Mutating an antibody Fv against an Alteromonas HTH cro/C1-type domain-containing protein

Target, the HTH cro/C1-type domain-containing protein from Alteromonas: MERGNKALAELIKQRRTSFDLSQEEVAESAGMSLRSYQYLEAGNTKITMDKEVRLMRVMRKVYIKKTGFILDEEKDNESIATAIKDLFLRLLKS

Starting Fv, numbered sequentially along each chain: VH: EVQLVESGGGLVQPGGSLRLSCAASGFTNPIQFSHWVRQAPGKGLEWVGLIFLGVGPTIYDPKFQDRATISADNSKNTAYLQMNSLRAEDTAVYYCARQRLIPLAYWGQGTLVTVSS VL: DIQMTQSPSSLSASVGDRVTITCRASRDISNYLNWYQQKPGKAPKVLIYYASSLQEGVPSRFSGSGSGTDYTLTISSLQPEDFATYYCLQNYGGLGTFGQGTKVEIK

Folding the sequences together gives this model.
Amino acid sequence: MERGNKALAELIKQRRTSFDLSQEEVAESAGMSLRSYQYLEAGNTKITMDKEVRLMRVMRKVYIKKTGFILDEEKDNESIATAIKDLFLRLLKS
Amino acid sequence: EVQLVESGGGLVQPGGSLRLSCAASGFTNPIQFSHWVRQAPGKGLEWVGLIFLGVGPTIYDPKFQDRATISADNSKNTAYLQMNSLRAEDTAVYYCARQRLIPLAYWGQGTLVTVSS
Amino acid sequence: DIQMTQSPSSLSASVGDRVTITCRASRDISNYLNWYQQKPGKAPKVLIYYASSLQEGVPSRFSGSGSGTDYTLTISSLQPEDFATYYCLQNYGGLGTFGQGTKVEIK
């Protein structure tokens, strides 16, 4: 059984809640069961740098889709979609 | 607690301008959109536009595109609506509303703008 | 541009009645449809977002359904505090459009 980084798990939780996303939404988009995601977010599994980056990208995609600003590949509101992407990139650097 | 307070309403003459402010408090999340919505007396809601706070891009209903400007001052946590070339039909209560995920989840109390000679 | 047709414009109902309100979009809006309640002299409040998701603190007698172009708000058992005006809002592509509203009055 692997033990996760509690501080990193808390950061992931803070990012998810700052975007008003449910654990269910993030788990589904990440290809994880809800139970596995909840275990990760509780700090009960090892969270690698690659997993953290992947989860943040998943959260970005879920948020952008659910807000209505990117609807299909050919009719995105490109200025808003780009701005959301840039905000997520800035949050990753902090 | 989240609060939004509009200000800057009042009586304006036809051909004049309105300049409204929406001051926000209790928001800790940097990812937000500020919307403007108006409602003429006895009429329905009408969406004016939005701004992505802190980043800057705007979207407007085409009806307002050529005379409305939505802006923000992030240091004051305040969004603004300016509309020019006002007419009597612009008489309305003007609301600001905030979105993170859920569109227009938080609303101010509204400020009345009356366009009359 | 997406046009929203909300019906009915008004209705009269009694406490305990089941009430349905519909919004039809001029094109597929892919569940980017939200429902708001407004009482006289007050700002609107969100009830339902993304077609069917219930906002925190909203009673479970409110529900949203539909897809594509056709969406419905249902109040399963009308209560005295539910007499208000209801609006749908589409937000497909970030551009907002309200329906014209439905006034729910006591019979």

Every structure and binding outcome described here is a computational prediction, not a measurement.

1. The first variant makes VL G94F in CDR-L3. The starting Fv serves as the parent sequence, meaning the best design so far, and it has no reliable placement on the target from which to read contacts. With G94F, the modelled complex seems more loosely bound. The variant's placement is also uncertain, so contacts cannot explain the loss, and the mutation is dropped.

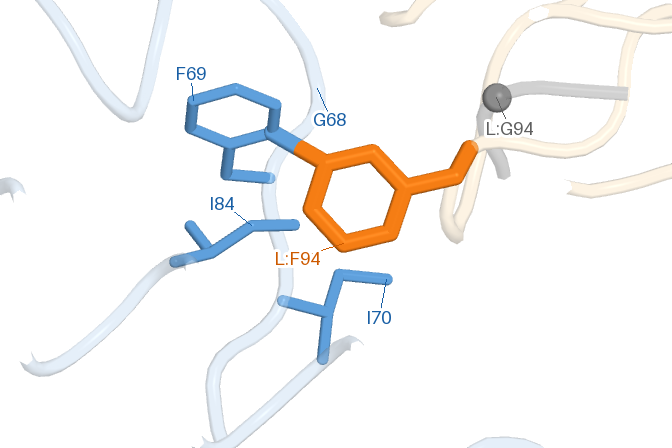
VL G94F near target G68, F69, I70 and I84, with the old side chain gray, the new one orange and target residues blue. Throughout, dashed lines are the polar contacts of just the one model drawn; the text goes by what most predictions agree on, which may be fewer bonds.

2. VL Y92F removes a hydroxyl from a CDR-L3 residue with no established contacts. After this mutation, the predicted affinity is about the same. The Fv still lacks a settled position, so this says little about the hydroxyl. The parent sequence stays.

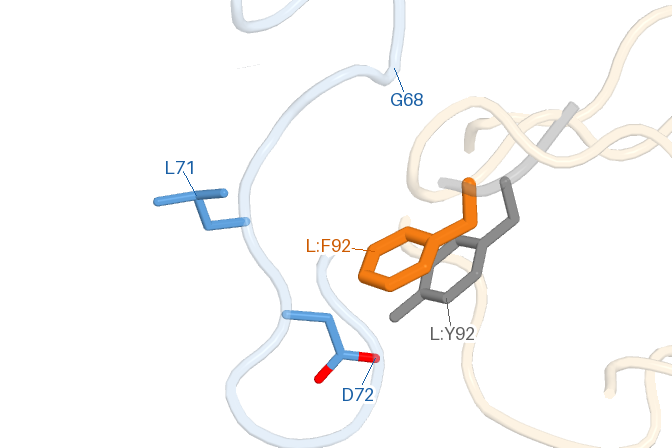
VL Y92F near target G68, L71 and D72.

3. This variant combines VH I31S (CDR-H1) and V55I (CDR-H2) with VL G93V and G94F, again at positions without known partners. As long as this set is included, the binder is expected to underperform the parent sequence. No dependable interface emerges to show why, although G94F is already unfavorable alone. None is kept.

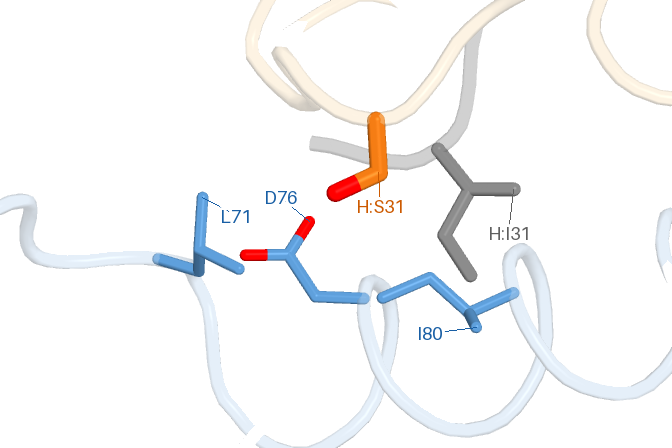
VH I31S near target L71, D76 and I80, with the old binder laid onto the new pose.

4. Next come VH N29G, VH P57R and VL G93N, whose original residues also have no established contacts. With these mutations, the modelled complex seems more tightly bound, and a defined interface appears. VH R57 lies against target E78 and hydrogen-bonds to the backbone of E78 and S79. VL N93 hydrogen-bonds to the backbone of target G68 and I70, while VH G29 grazes target S18. Arginine's long reach and hydrogen-bond donors plausibly suit an exposed, acidic loop, but no mutation can be credited individually. This variant becomes the parent sequence.

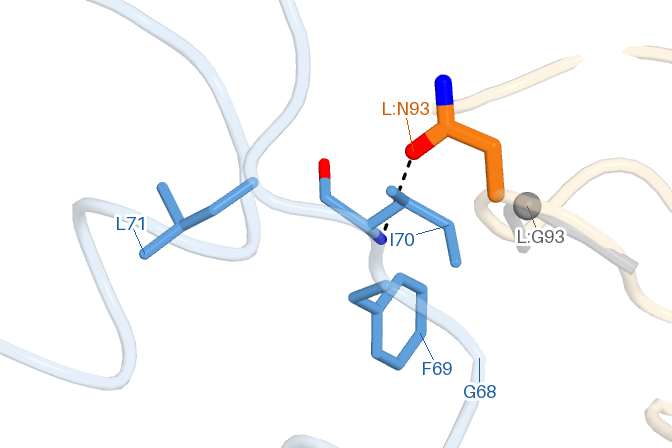
VL G93N beside target G68, F69, I70 and L71.

5. VH R100Y and L101Q in CDR-H3 are joined by VL S53T and Y92F. In the parent, VH R100 forms a salt bridge with target D20, and VH L101 nestles among target D20, L21, Y63 and K66. VL S53 brushes target K66, and VL Y92 rests on target I70. After these mutations, the predicted affinity is far lower, and the Fv has no reliable placement. Removing a charge pair while making its hydrophobic neighbor polar is a plausible cause. The set is discarded.

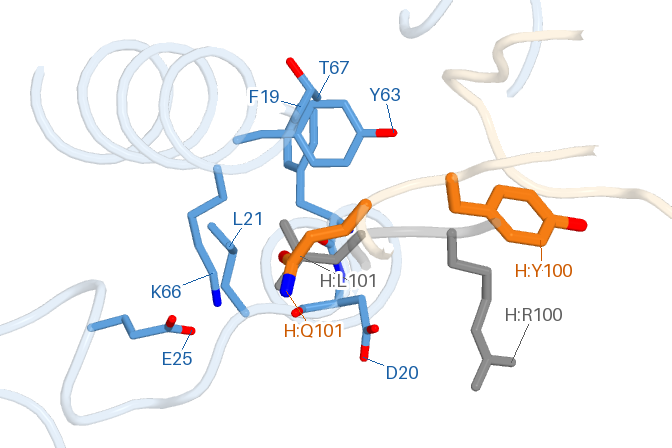
VH L101Q and R100Y near target D20, L21, Y63 and K66.

6. VH L101T shortens that same leucine, alongside VL Y32F, Y49L and Y50R. VL Y32 hydrogen-bonds to the backbone of target K65 and lies across K65, K66, G68 and I70. VL Y50 leans on target K66, which framework residue VL Y49 only skims. As long as these mutations are present, the binder is predicted to fall far behind the parent, and the model cannot dock it convincingly. Phenylalanine lacks the hydrogen-bonding hydroxyl, and arginine brings positive charge toward target lysines, so several changes could contribute. The parent stays.

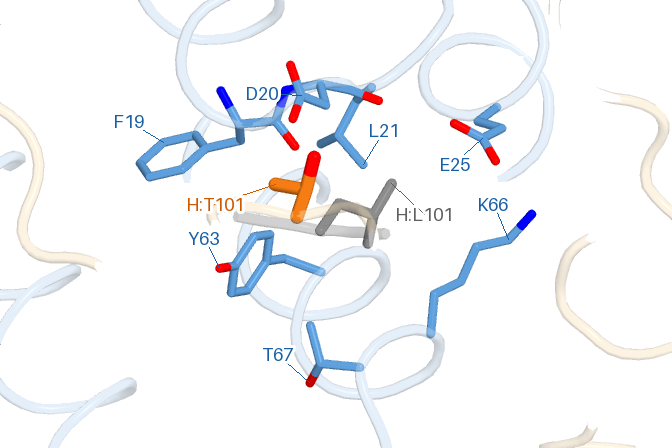
VH L101T near target D20, L21, Y63 and K66, with the variant laid onto the earlier design's pose.

7. VH R57S, VL Y32F and VL G96V alter the arginine at target E78 and S79, the tyrosine at target K65, and a glycine with no consistent partner. With this combination, the modelled complex seems much more loosely bound, and its arrangement becomes uncertain. Serine is probably too short to replace arginine, and the tyrosine hydroxyl is again missing, so separate backbone anchors may fail together. Nothing carries forward.

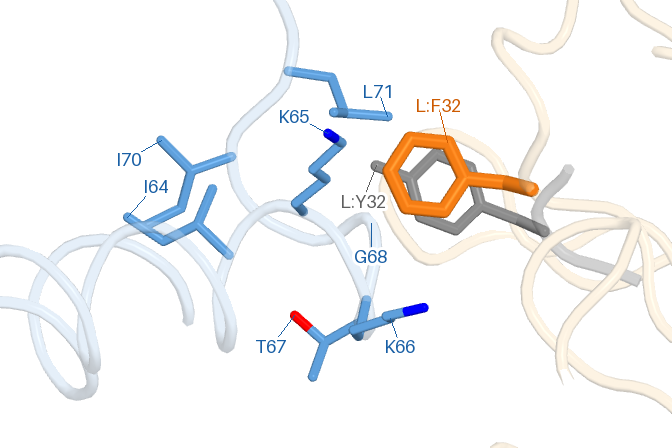
VL Y32F near target K65, K66, G68 and I70.

8. VH G29N restores the starting asparagine where glycine just brushes target S18. After G29N, the predicted affinity is lower. The asparagine hydrogen-bonds to the backbone of target S18, and VH F33 and Q99 gain contacts around target T67. However, VH P30 leaves target F19 and L91, and VH I31 leaves target F88. In this version of CDR-H1, the new contacts may not repay the lost hydrophobic packing. The parent keeps glycine.

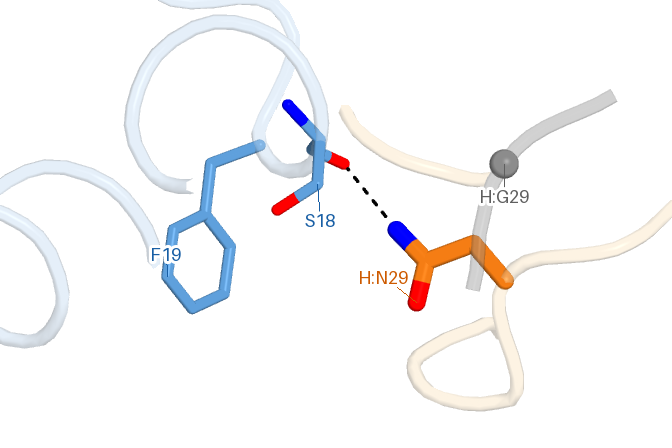
VH G29N beside target S18 and F19.

9. VH G29N now accompanies VH I31Y, VL L95P and VL G96Q. VH I31 sits among target F19, Y63, I84, L87 and F88, while neither VL residue has a steady partner. As long as these mutations are included, the binder is predicted to outbind the parent by a wide margin. VH N29 hydrogen-bonds to target D20 and the T17 backbone, and VH Y31 settles against target S18, F19 and L87. VH L50 and R57 gain packing on target I80, though VH P30 again loses its hydrophobic contacts. VL Q96 grazes target F69, and VL P95 makes no steady contact. Since G29N alone is unfavorable, the gain depends on its companions, perhaps through the larger ring at VH 31 or a reshaped CDR-L3. All four enter the parent sequence.

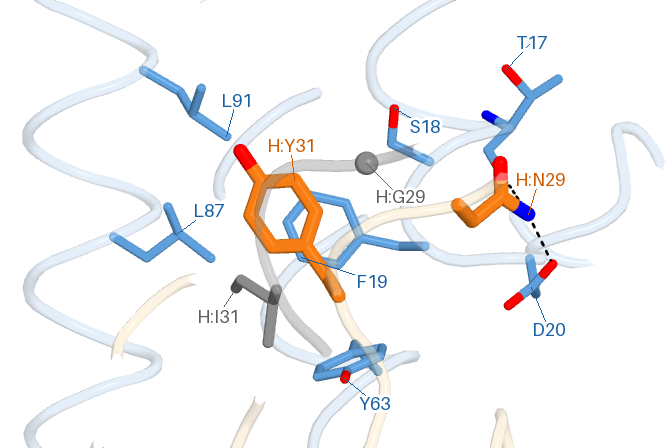
VH I31Y and G29N near target T17, S18, F19, D20 and L87.

10. This variant carries VH F52N, R57Q and L101M. VH F52 covers target I80 and I84. VH R57 now forms a salt bridge with target E78 and hydrogen-bonds to the backbone of N77 through S79, while VH L101 meets target D20, Y63 and K66. With these mutations, the modelled complex seems far more loosely bound and has no dependable geometry. Asparagine is a poor match for a hydrophobic helix face, and glutamine has no charge, which may explain the loss. The parent is retained.

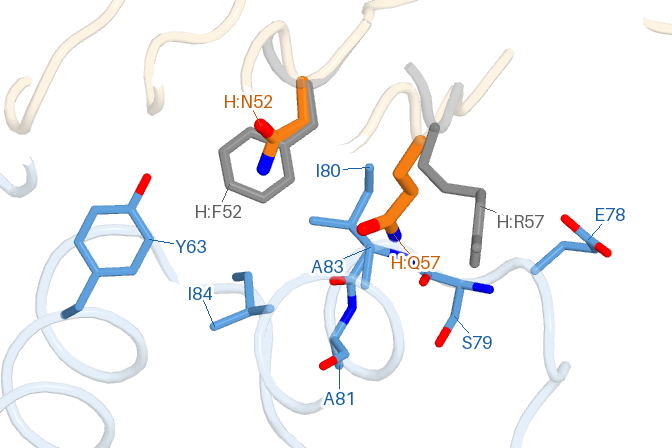
VH R57Q and F52N near target E78, S79, I80 and I84, with the variant laid onto the earlier design's pose.

11. VH V55F, VH I59S and VL Y92R replace a valine that skims target A83 and L87, an isoleucine on target I80, and a tyrosine on target I70. After these mutations, the predicted affinity is much lower. The Fv shifts: VH F55 lands on target L71 and S79, VH S59 has no steady partner, and VL R92 only grazes target G68. VH F33 and L50 lose target I80 and F69, respectively. A new salt bridge from VH R57 to target D76 apparently cannot offset the disrupted packing. The variant is dropped.

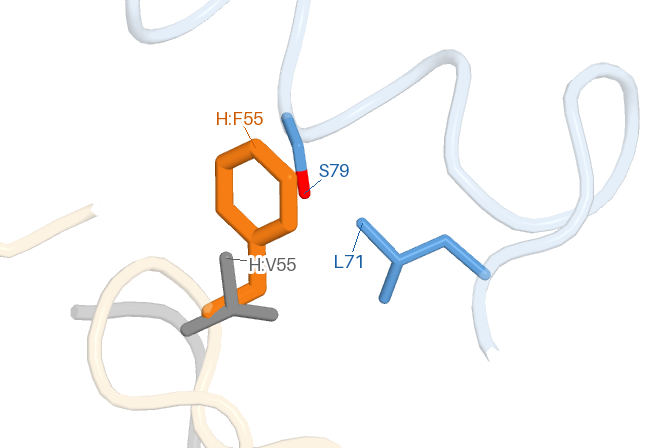
VH V55F near target L71 and S79, with the old binder laid onto the new pose.

12. VH N29R, R57I and R100Q change the residue bonded to target T17 and D20, the arginine at target E78, and the arginine lying against target D20. As long as these are included, the binder is expected to trail the parent badly. VH R29 forms a salt bridge with target D20, but VH Q100 makes only glancing contacts. VH I57 retains packing on target I80 and A83 while losing the backbone hydrogen bonds and the E78 salt bridge. This suggests that position 57 needs more than hydrophobic bulk, although the mutation is not isolated. The parent stays.

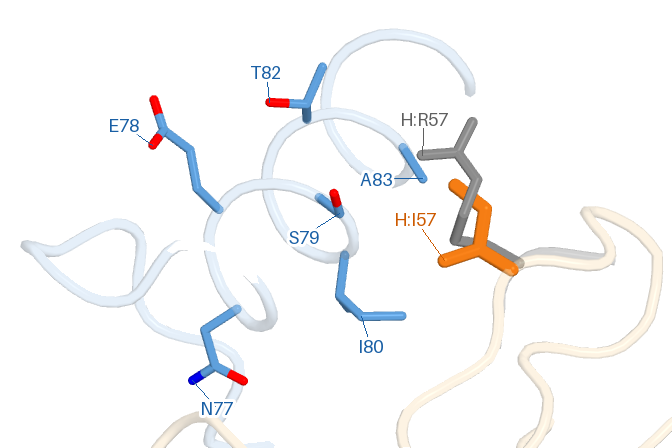
VH R57I near target N77, E78, S79, I80 and A83.

13. VL N93G removes the asparagine that rests on target I70 and hydrogen-bonds to the backbone of G68 and I70. With N93G, the modelled complex seems more tightly bound. Glycine itself only brushes target F69 and L71, but VL N91 and Y92 gain backbone-to-backbone hydrogen bonds with target F69 and I70, respectively. VH Q99 also bonds to the target T67 backbone. Glycine's flexibility probably lets CDR-L3 align with the target loop, showing that a residue can help through its neighbors. This becomes the parent sequence.

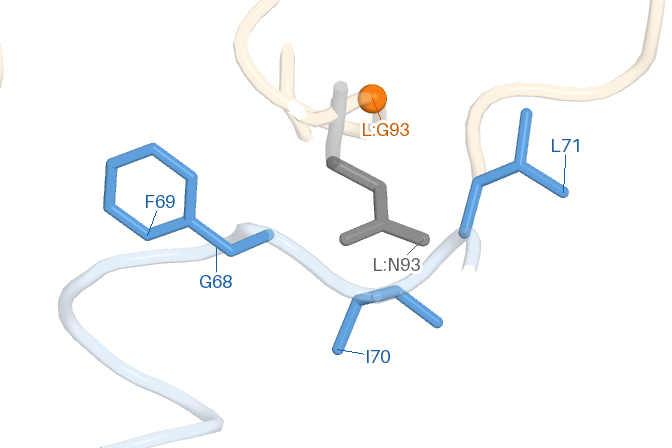
VL N93G beside target G68, F69, I70 and L71.

14. VH Y31T is combined with VL N91L, Y92H and G94D. VH Y31 contacts target S18, F19 and L87. VL N91 and Y92 bond to the target backbone at T67 and F69 through L71, and VL G94 skims target F69 and L71. After these mutations, the predicted affinity is far lower, with no trustworthy docking. Threonine offers less packing surface, leucine has no hydrogen-bonding side chain, and aspartate puts charge beside hydrophobic residues. Any of these could matter, and none is kept.

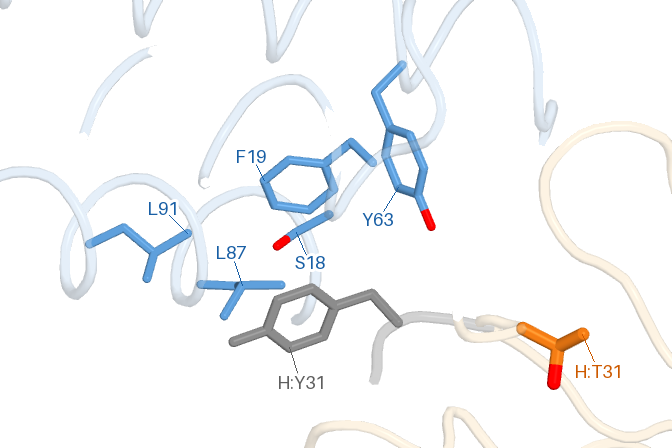
VH Y31T near target S18, F19 and L87, with the variant laid onto the earlier design's pose.

15. VH Y31I and VL G93N return to earlier residues, together with VH F52I. Besides the tyrosine at target F19 and the glycine near target F69, this replaces the ring on target A83 and I84. As long as this set is present, the binder is predicted to do far worse than the parent, and its placement is unresolved. G93N undoes a known predicted gain, and isoleucine may not fill the space of either ring. The parent is unchanged.

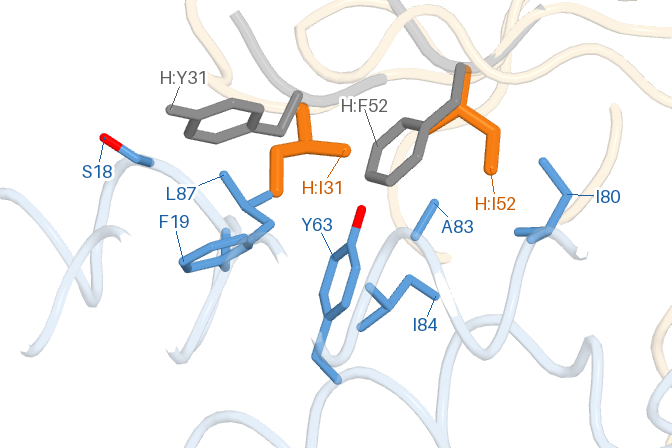
VH Y31I and F52I near target F19, A83, I84 and L87, with the variant laid onto the earlier design's pose.

16. VH Y31H, F33S and R57L alter the tyrosine at target F19, the phenylalanine spanning target T67, F69 and I80, and the arginine bonded to the target S79 backbone. With these mutations, the modelled complex seems much more loosely bound and lacks a clear arrangement. Serine likely leaves a hydrophobic gap, and leucine's side chain cannot hydrogen-bond. The variant is set aside.

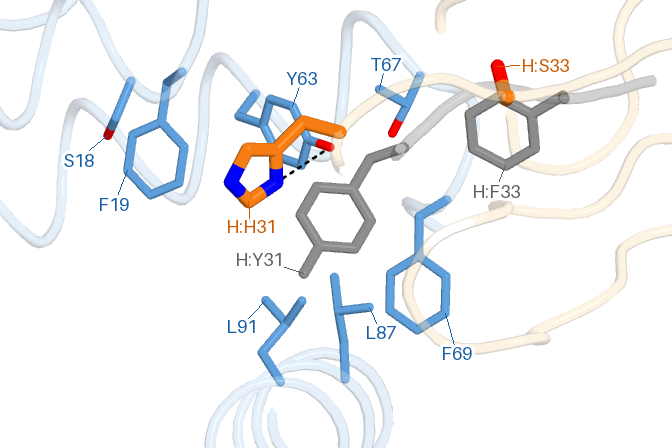
VH Y31H and F33S near target S18, F19, T67, F69 and L87.

17. VH F33L, V55F and L101H change that same phenylalanine, the valine skimming target A83 and L87, and the leucine among target D20, L21, Y63 and K66. After these mutations, the predicted affinity is far lower, and no reliable placement remains. Less bulk at VH 33, more at VH 55 and a polar ring at VH 101 could each spoil the fit. The parent stays.

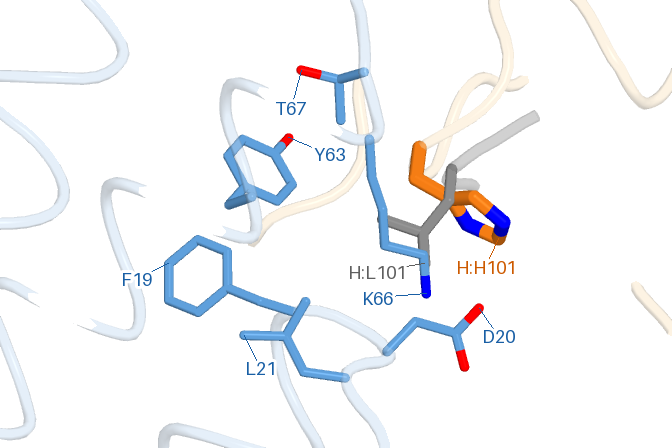
VH L101H near target D20, L21, Y63 and K66.

The best design overall is variant 13, which has a confidently modelled interface and is predicted to bind far better than the starting Fv. It carries VH I31Y and P57R with VL L95P and G96Q, while VH N29 and VL G93 are back to their original identities.

Final Fv: VH: EVQLVESGGGLVQPGGSLRLSCAASGFTNPYQFSHWVRQAPGKGLEWVGLIFLGVGRTIYDPKFQDRATISADNSKNTAYLQMNSLRAEDTAVYYCARQRLIPLAYWGQGTLVTVSS VL: DIQMTQSPSSLSASVGDRVTITCRASRDISNYLNWYQQKPGKAPKVLIYYASSLQEGVPSRFSGSGSGTDYTLTISSLQPEDFATYYCLQNYGGPQTFGQGTKVEIK

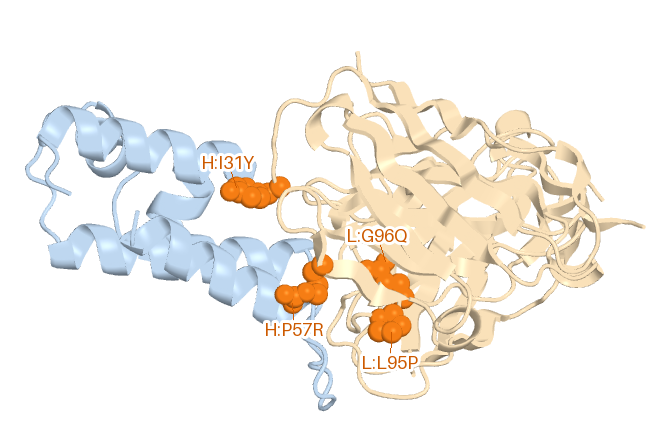
The final complex, with the target pale blue, the binder pale orange and side chains that differ from the start as orange spheres.

The predictions favor hydrophobic coverage of the target's helices and adjoining F69. That means tyrosine at VH 31 against target F19 and L87, phenylalanines at VH 33 and 52 across target F69, I80, A83 and I84, and aliphatic VH L50 and I59 on target I80. Leucine at VH 101 suits the site between target L21, Y63 and K66.

Around this packing, they favor polar anchors: arginine at VH 57 for the target's E78 and S79, arginine at VH 100 for target D20, and tyrosine at VL 32 for the target K65 backbone. Asparagine at VH 29 serves target T17, S18 and D20, but appears useful only alongside the mutations of variant 9. Glycine at VL 93 is preferred to asparagine, apparently letting VL N91 and Y92 pair with the backbone of target F69 through L71.

The predictions argue against shrinking the aromatic residues, removing either arginine, replacing VH L101, or placing phenylalanine at VH 55 or VL 94. Most of these warnings come from combined mutations, so they are firmer for the pattern as a whole than for any single position.